An arginine projects from a helix of the target, a nucleotidyltransferase domain protein from Eubacteriales, beside an exposed strand. This basic helix, the strand and nearby acidic and hydrophobic patches form the site for an 88-residue helical minibinder.

Target sequence: MKMHSQEQIQTITKEIVDEVIQLLQENVYKIVLYGSYARGDFTKESDIDVLILLNCDKEQVMKYRKQISRLSSRIGLKNDVEVSLLLRDRETFEKQGDTLPFYKNVKKEGVALYE

Starting binder: DDEKYKKIAKRLKKRVLRLIELFEKLLSKFSDEEQKEVYKELDEIELKLFKFYDVLARGPKITEKEYDDFVFAKQDFKELENYIESFR

Structure prediction before any mutation:
Amino acid sequence: MKMHSQEQIQTITKEIVDEVIQLLQENVYKIVLYGSYARGDFTKESDIDVLILLNCDKEQVMKYRKQISRLSSRIGLKNDVEVSLLLRDRETFEKQGDTLPFYKNVKKEGVALYE
Amino acid sequence: DDEKYKKIAKRLKKRVLRLIELFEKLLSKFSDEEQKEVYKELDEIELKLFKFYDVLARGPKITEKEYDDFVFAKQDFKELENYIESFR
Repeated sequence: MKMHSQEQIQTITKEIVDEVIQLLQENVYKIVLYGSYARGDFTKESDIDVLILLNCDKEQVMKYRKQISRLSSRIGLKNDVEVSLLLRDRETFEKQGDTLPFYKNVKKEGVALYE
Repeated sequence: DDEKYKKIAKRLKKRVLRLIELFEKLLSKFSDEEQKEVYKELDEIELKLFKFYDVLARGPKITEKEYDDFVFAKQDFKELENYIESFR
């Protein structure tokens, strides 16, 4: 994989946001960039890591998993970068955000792409 | 395009091996029950990746189901990777 410029990353993340909103519409509560791209220490091997928080419950979140997984692969292949799109319900993120290390890291270092 | 998928699958195999190495350095941070569940998930992910690699070696076009199975394995891997790395 080649190293993308900051302008290319901004274009890719905008594409991610636009496609996620088009797919999930009013269910989207927040979209957060996390991981090395949010911290700024990414390499050419790094994933673009995105957390999508939905207003719906855990059962409904699972119904979107296939569509989101296909979307992440399509955008990643198009742009020659690994894209990771994680879905979570808002309630789980808020309830577990101060106890689970993953959610604590996202709250600490995450960059809002949509809110 | 088979060649792009082969490259992705090869890279993911290396990432699985690195994740196993990391997990084994962090074992003390996991209960025995958590360790068993992580190893089970790693085994399941590895199996799905081997199946996908076999599909690519088979030669004809990838079916929609074979593609979906690979895409879900990548997602399962990423979720497990995030979980383990958060204990670093």

All structures and outcomes here come from computational prediction, not from experiment. The binder lays its third helix across the site, with additional contacts from its first. Each round mutates the binder and compares it with the reference, the best design so far. Mutations carry forward only when a variant becomes the reference.

## Round 1: R15->K + E79->D

Binder R15 forms a salt bridge with target D47, while E79 pairs with target R65 and R88 and packs against L86. The mutations are predicted to weaken binding greatly, and no reliable complex emerges. Both preserve charge, so reach or geometry may matter at one or both positions.

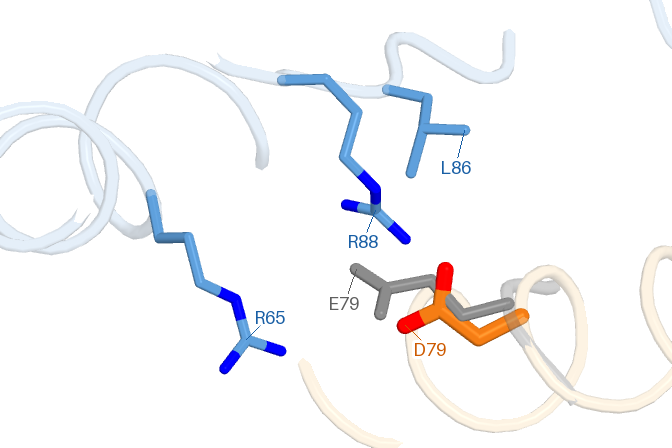
E79->D near target R65, L86 and R88, with the old side chain gray, the new one orange and target residues blue. These views use one predicted model apiece and draw its polar contacts as dashes; the text counts only contacts that most of the models share.

## Round 2: F72->H + S86->L

F72 rests on target R65, K66 and S69, and S86 on target P101 and F102. The variant is expected to be a weaker binder. H72 touches target M62 and hydrogen-bonds to R65, and L86 adds target N105, but the binder's D68 and K74 lose salt bridges to R70 and E82. Those losses may outweigh the gains.

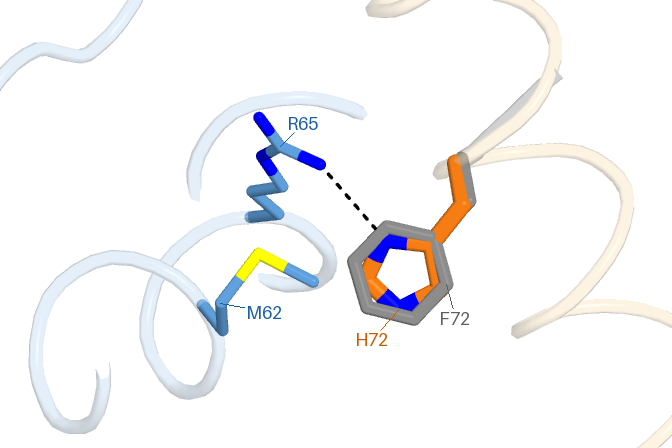
F72->H with target M62 and R65, the old binder overlaid on the new pose.

## Round 3: K4->E

K4, on the first helix, lies against target L77. Reversing its charge is predicted to weaken binding. E4 still touches L77, but the salt bridge from binder K74 to target E82 disappears. A negative charge may be unwelcome near the target's acidic residues.

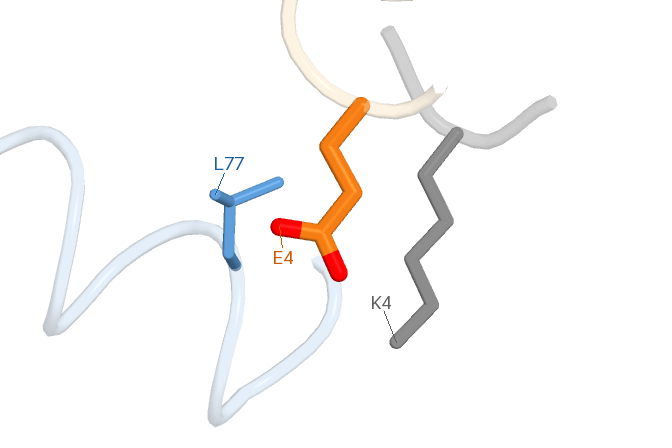
K4->E beside target L77.

## Round 4: R11->T + Q75->R + D76->N

R11 touches target M1, Q75 hydrogen-bonds to the backbone of target L85, and D76 pairs with target R65. Predicted binding weakens sharply, leaving the binder's placement uncertain. Removing an acid and adding an arginine near target R65 plausibly creates repulsion, though no mutation is isolated.

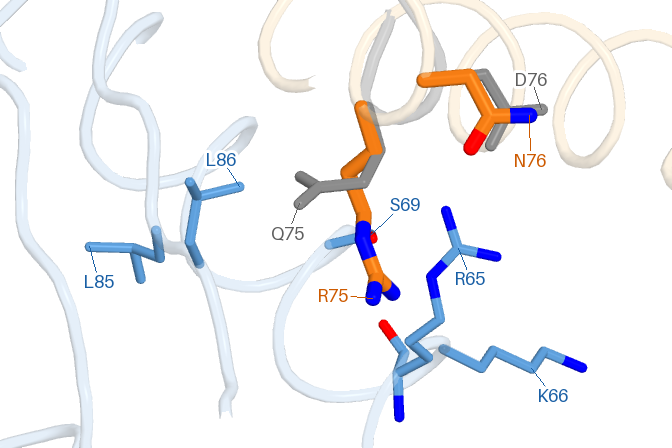
Q75->R + D76->N overlaid on the earlier pose, near target R65, L85 and L86.

## Round 5: E79->D + E81->A

E79 reaches target R65, L86 and R88, while E81 sits near the like charge of target D47. A much weaker binder is expected, with no dependable pose. Any relief of repulsion is evidently insufficient. E79->D is shared with round 1, making it a suspect, although each time it has a partner.

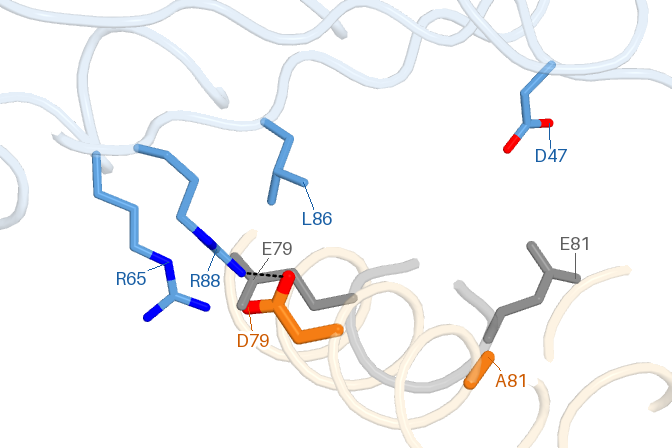
E79->D + E81->A with target D47, R65, L86 and R88.

## Round 6: R15->S + S86->T

R15 pairs with target D47, and S86 meets target P101 and F102. This combination is predicted to weaken binding severely, and the complex is unresolved. Serine cannot replace the salt bridge, and branched threonine suits a helix poorly; either could contribute.

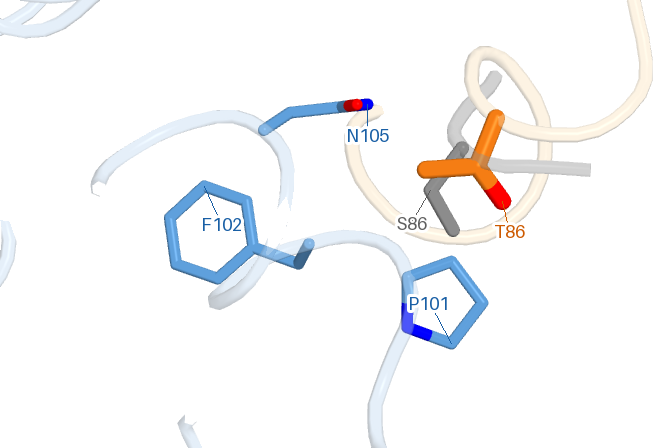
S86->T beside target P101, F102 and N105.

## Round 7: K78->W + E81->F

K78 pairs with target D47 and D49 and lies against S84, and E81 is also near D47. The variant is expected to bind far more weakly and finds no convincing pose. Bulky aromatics probably suit this acidic patch poorly, leaving its carboxylates without the lysine's charge.

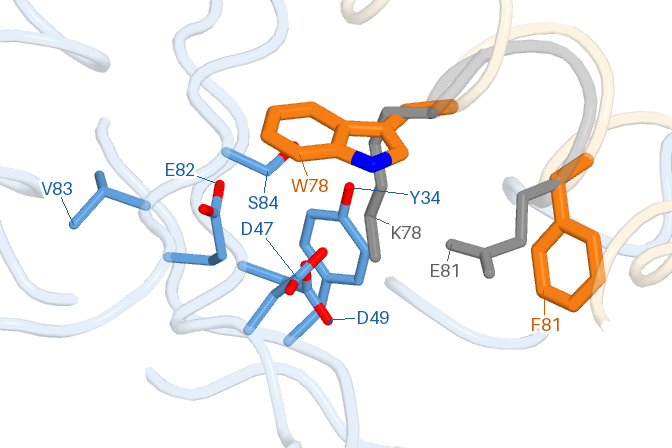
K78->W + E81->F overlaid on the earlier pose, near target D47, D49 and S84.

## Round 8: K78->M + E81->D

The same binder residues, facing target D47 and D49, now receive replacements closer in size. Binding is again predicted to weaken greatly, without a trustworthy complex. Methionine resembles lysine in shape but is neutral, so both rounds point toward a need for positive charge at 78, though E81 changes in each.

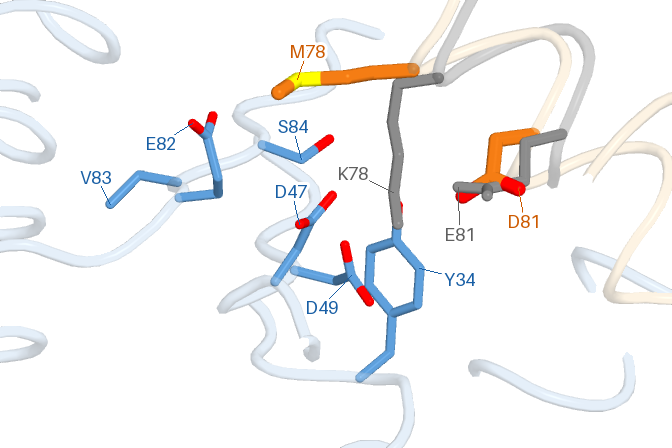
K78->M + E81->D with target D47, D49 and S84.

## Round 9: D76->E + F87->R

D76 pairs with target R65, whereas F87 has no persistent target contact. The expected result is a much weaker binder whose position is undetermined. The longer acid may fit R65 less well, or losing the phenylalanine may disturb the binder's own packing.

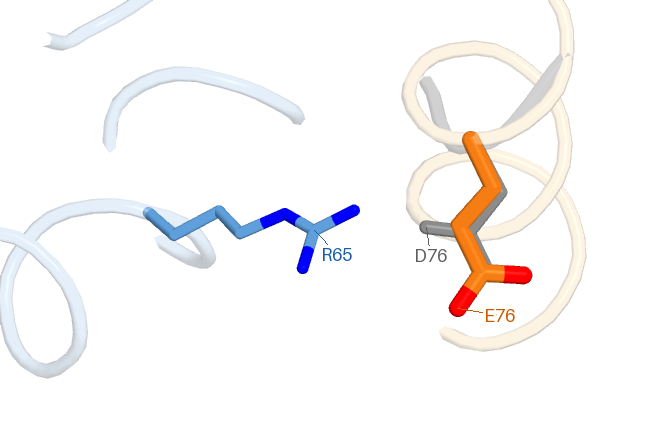
D76->E beside target R65.

## Round 10: R15->M + Q75->A

R15 binds target D47, and Q75 the backbone of target L85. A large loss of binding is predicted, with no credible arrangement of the chains. Neither new side chain can make those polar contacts, which may explain the drop.

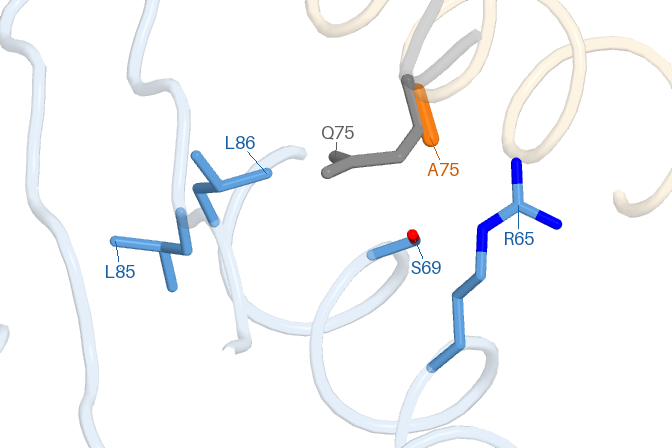
Q75->A near target R65, S69, L85 and L86.

## Round 11: D76->L + S86->R

D76 offsets the charge of target R65, and S86 sits against target P101 and F102. The pair is predicted to weaken binding drastically, and no pose is well defined. Leucine forfeits the salt bridge, while arginine may be too large and polar for the hydrophobic patch.

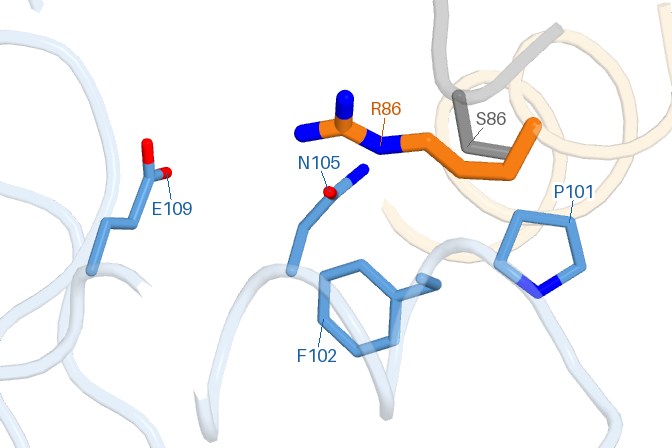
S86->R near target P101, F102, N105 and E109.

## Round 12: L12->Y + V71->L

L12 makes no lasting target contact, and V71 lies on target S69 and S73. These mutations are predicted to strengthen binding greatly, and the variant becomes the reference. Y12 packs against and hydrogen-bonds to target E82, while L71 extends its contacts to R70. Binder Q75 gains a hydrogen bond to target R65 as E79 loses its salt bridge there. Both larger side chains may fill unused space, but their contributions cannot be separated.

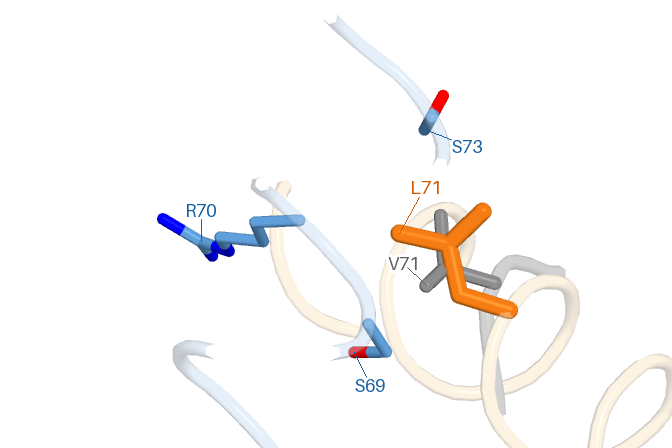
V71->L against target S69, R70 and S73.

## Round 13: K4->Q + F72->A + E79->D

In the new reference, K4 touches target L77 and hydrogen-bonds to its backbone, F72 covers target R65 and K66, and E79 meets target L86 and R88. The variant is expected to be a weaker binder. Q4 still touches L77 and D79 pairs with both R65 and R88, so aspartate can form these salt bridges. However, A72 loses contact and D79 leaves L86, suggesting that lost packing is the cost.

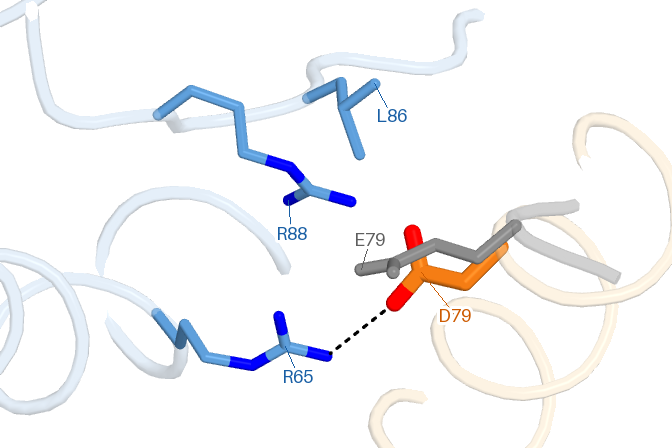
E79->D with target R65, L86 and R88.

## Round 14: Y12->M + R15->N + D68->R

Y12 engages target E82, R15 pairs with target D47, and D68 with target K66 and R70. Predicted binding falls steeply, and the binder cannot be placed reliably. Beyond removing these polar interactions, the mutations put an arginine opposite a basic surface, which probably repels it.

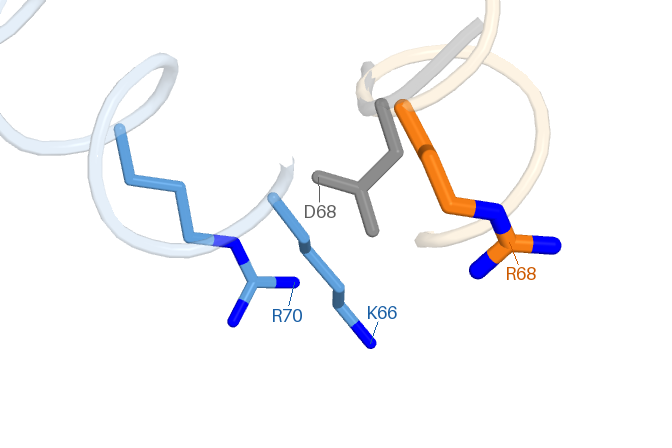
D68->R facing target K66 and R70.

## Round 15: F72->Q + D76->E + N82->W

F72 and D76 both contact target R65, with F72 also on K66, while N82 hydrogen-bonds to target Y34 and touches F102. A far weaker binder is expected. W82 packs against target L86, R88 and F102, but Q72 makes no stable contact and E76 only grazes R65. The loosened grip on R65 may outweigh the new packing.

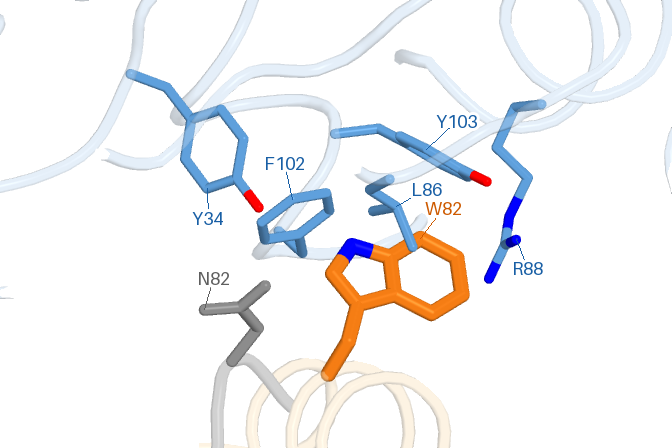
N82->W among target Y34, L86, R88 and F102.

## Round 16: N82->I

Here N82, which contacts target Y34 and F102, changes alone. The mutation is predicted to strengthen binding and joins the reference. I82 gives up the hydrogen bond to Y34 and nestles against target L86 and F102. Hydrophobic packing appears more valuable here than that polar contact.

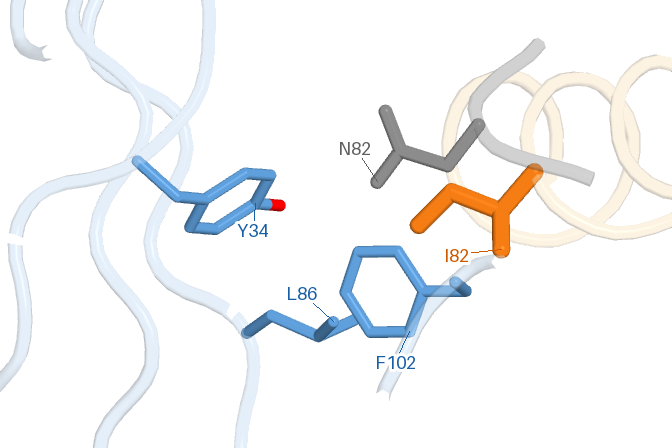
N82->I with target Y34, L86 and F102.

## Round 17: Y12->R + R18->F + F72->I

Y12 contacts target E82, R18 has no regular target partner, and F72 lies on target R65 and K66. The variant is expected to be a much weaker binder. R12 pairs with E82 and hydrogen-bonds to the backbone of target V81, but neither F18 nor I72 holds a contact. Binder K4 and Y5 also leave target L77, so new polar contacts seem unable to offset lost packing.

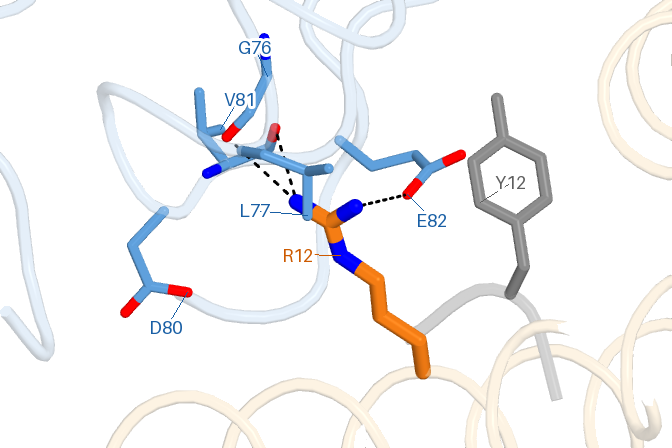
Y12->R near target D80, V81 and E82, the old binder overlaid on the new pose.

## Round 18: I20->V + E41->S + Q75->Y

I20 and E41 have no consistent target contacts, while Q75 lies against and hydrogen-bonds to target R65. Together the mutations are predicted to strengthen binding, and all enter the reference. Y75 packs on target R65 and L86 and hydrogen-bonds to the backbone of L87. It is the likeliest contributor, since V20 and S41 remain out of contact, but it is not tested alone.

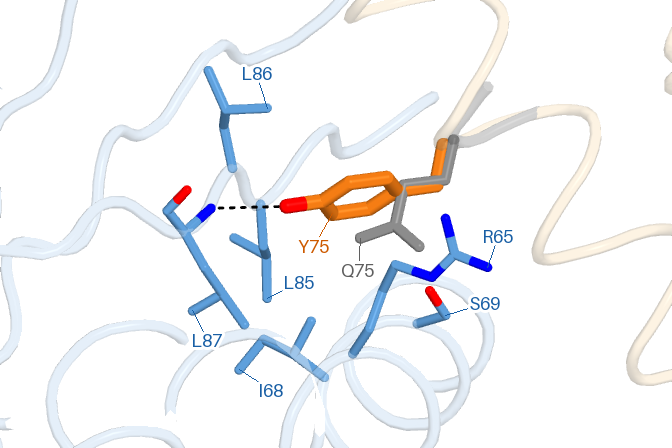
Q75->Y with target R65, L86 and L87.

## Round 19: K4->Q

K4 rests on target L77. Predicted binding is essentially unchanged, and the reference keeps its lysine. Q4 retains the packing and hydrogen-bonds to the L77 backbone. Taken with round 3, this suggests that the position tolerates a neutral side chain better than an acidic one.

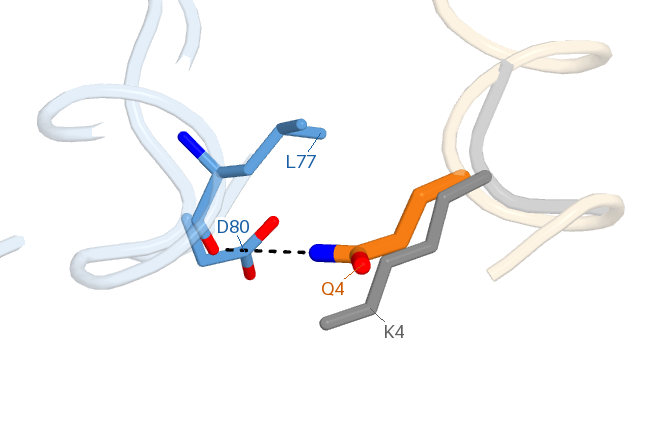
Q4, from K4->Q, beside target L77 and D80.

## The resulting design

The best design comes from round 18 and carries L12->Y + I20->V + E41->S + V71->L + Q75->Y + N82->I. It has a confidently modelled interface and is expected to be a far stronger binder than the starting design.

Final binder: DDEKYKKIAKRYKKRVLRLVELFEKLLSKFSDEEQKEVYKSLDEIELKLFKFYDVLARGPKITEKEYDDFLFAKYDFKELEIYIESFR

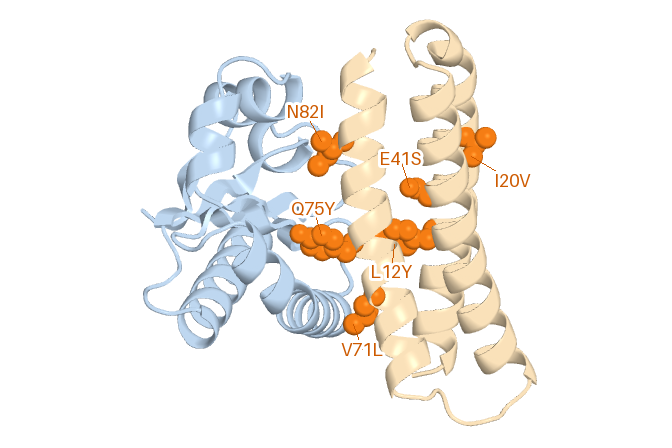
The final complex, with the target pale blue, the binder pale orange and side chains that differ from the start as orange spheres.

## What the target wants

The predictions favor a third helix that matches the site's charges. Binder E64, D68, D76 and E79 supply acids to target R70, K66, R65 and R88. Binder K78, R11 and R15 supply positive charge to target D47, with K78 also reaching D49, and K74 pairs with target E82.

Between these charges, the predictions favor close packing: phenylalanine at binder position 72 over target R65 and K66, leucine at 71 along the same helix, and isoleucine at 82 near target F102. Tyrosines at 12 and 75 combine packing with hydrogen bonds, to target E82 and the L87 backbone respectively. Of these choices, only I82 is supported by a mutation made alone.

The predictions disfavor an acid at binder position 4. Every variant replacing R15, D68, F72, D76, K78, E79, E81 or S86 is also expected to bind more weakly, even when charge is conserved. Those replacements always come in combination, so the evidence supports keeping these residues without showing that each is essential.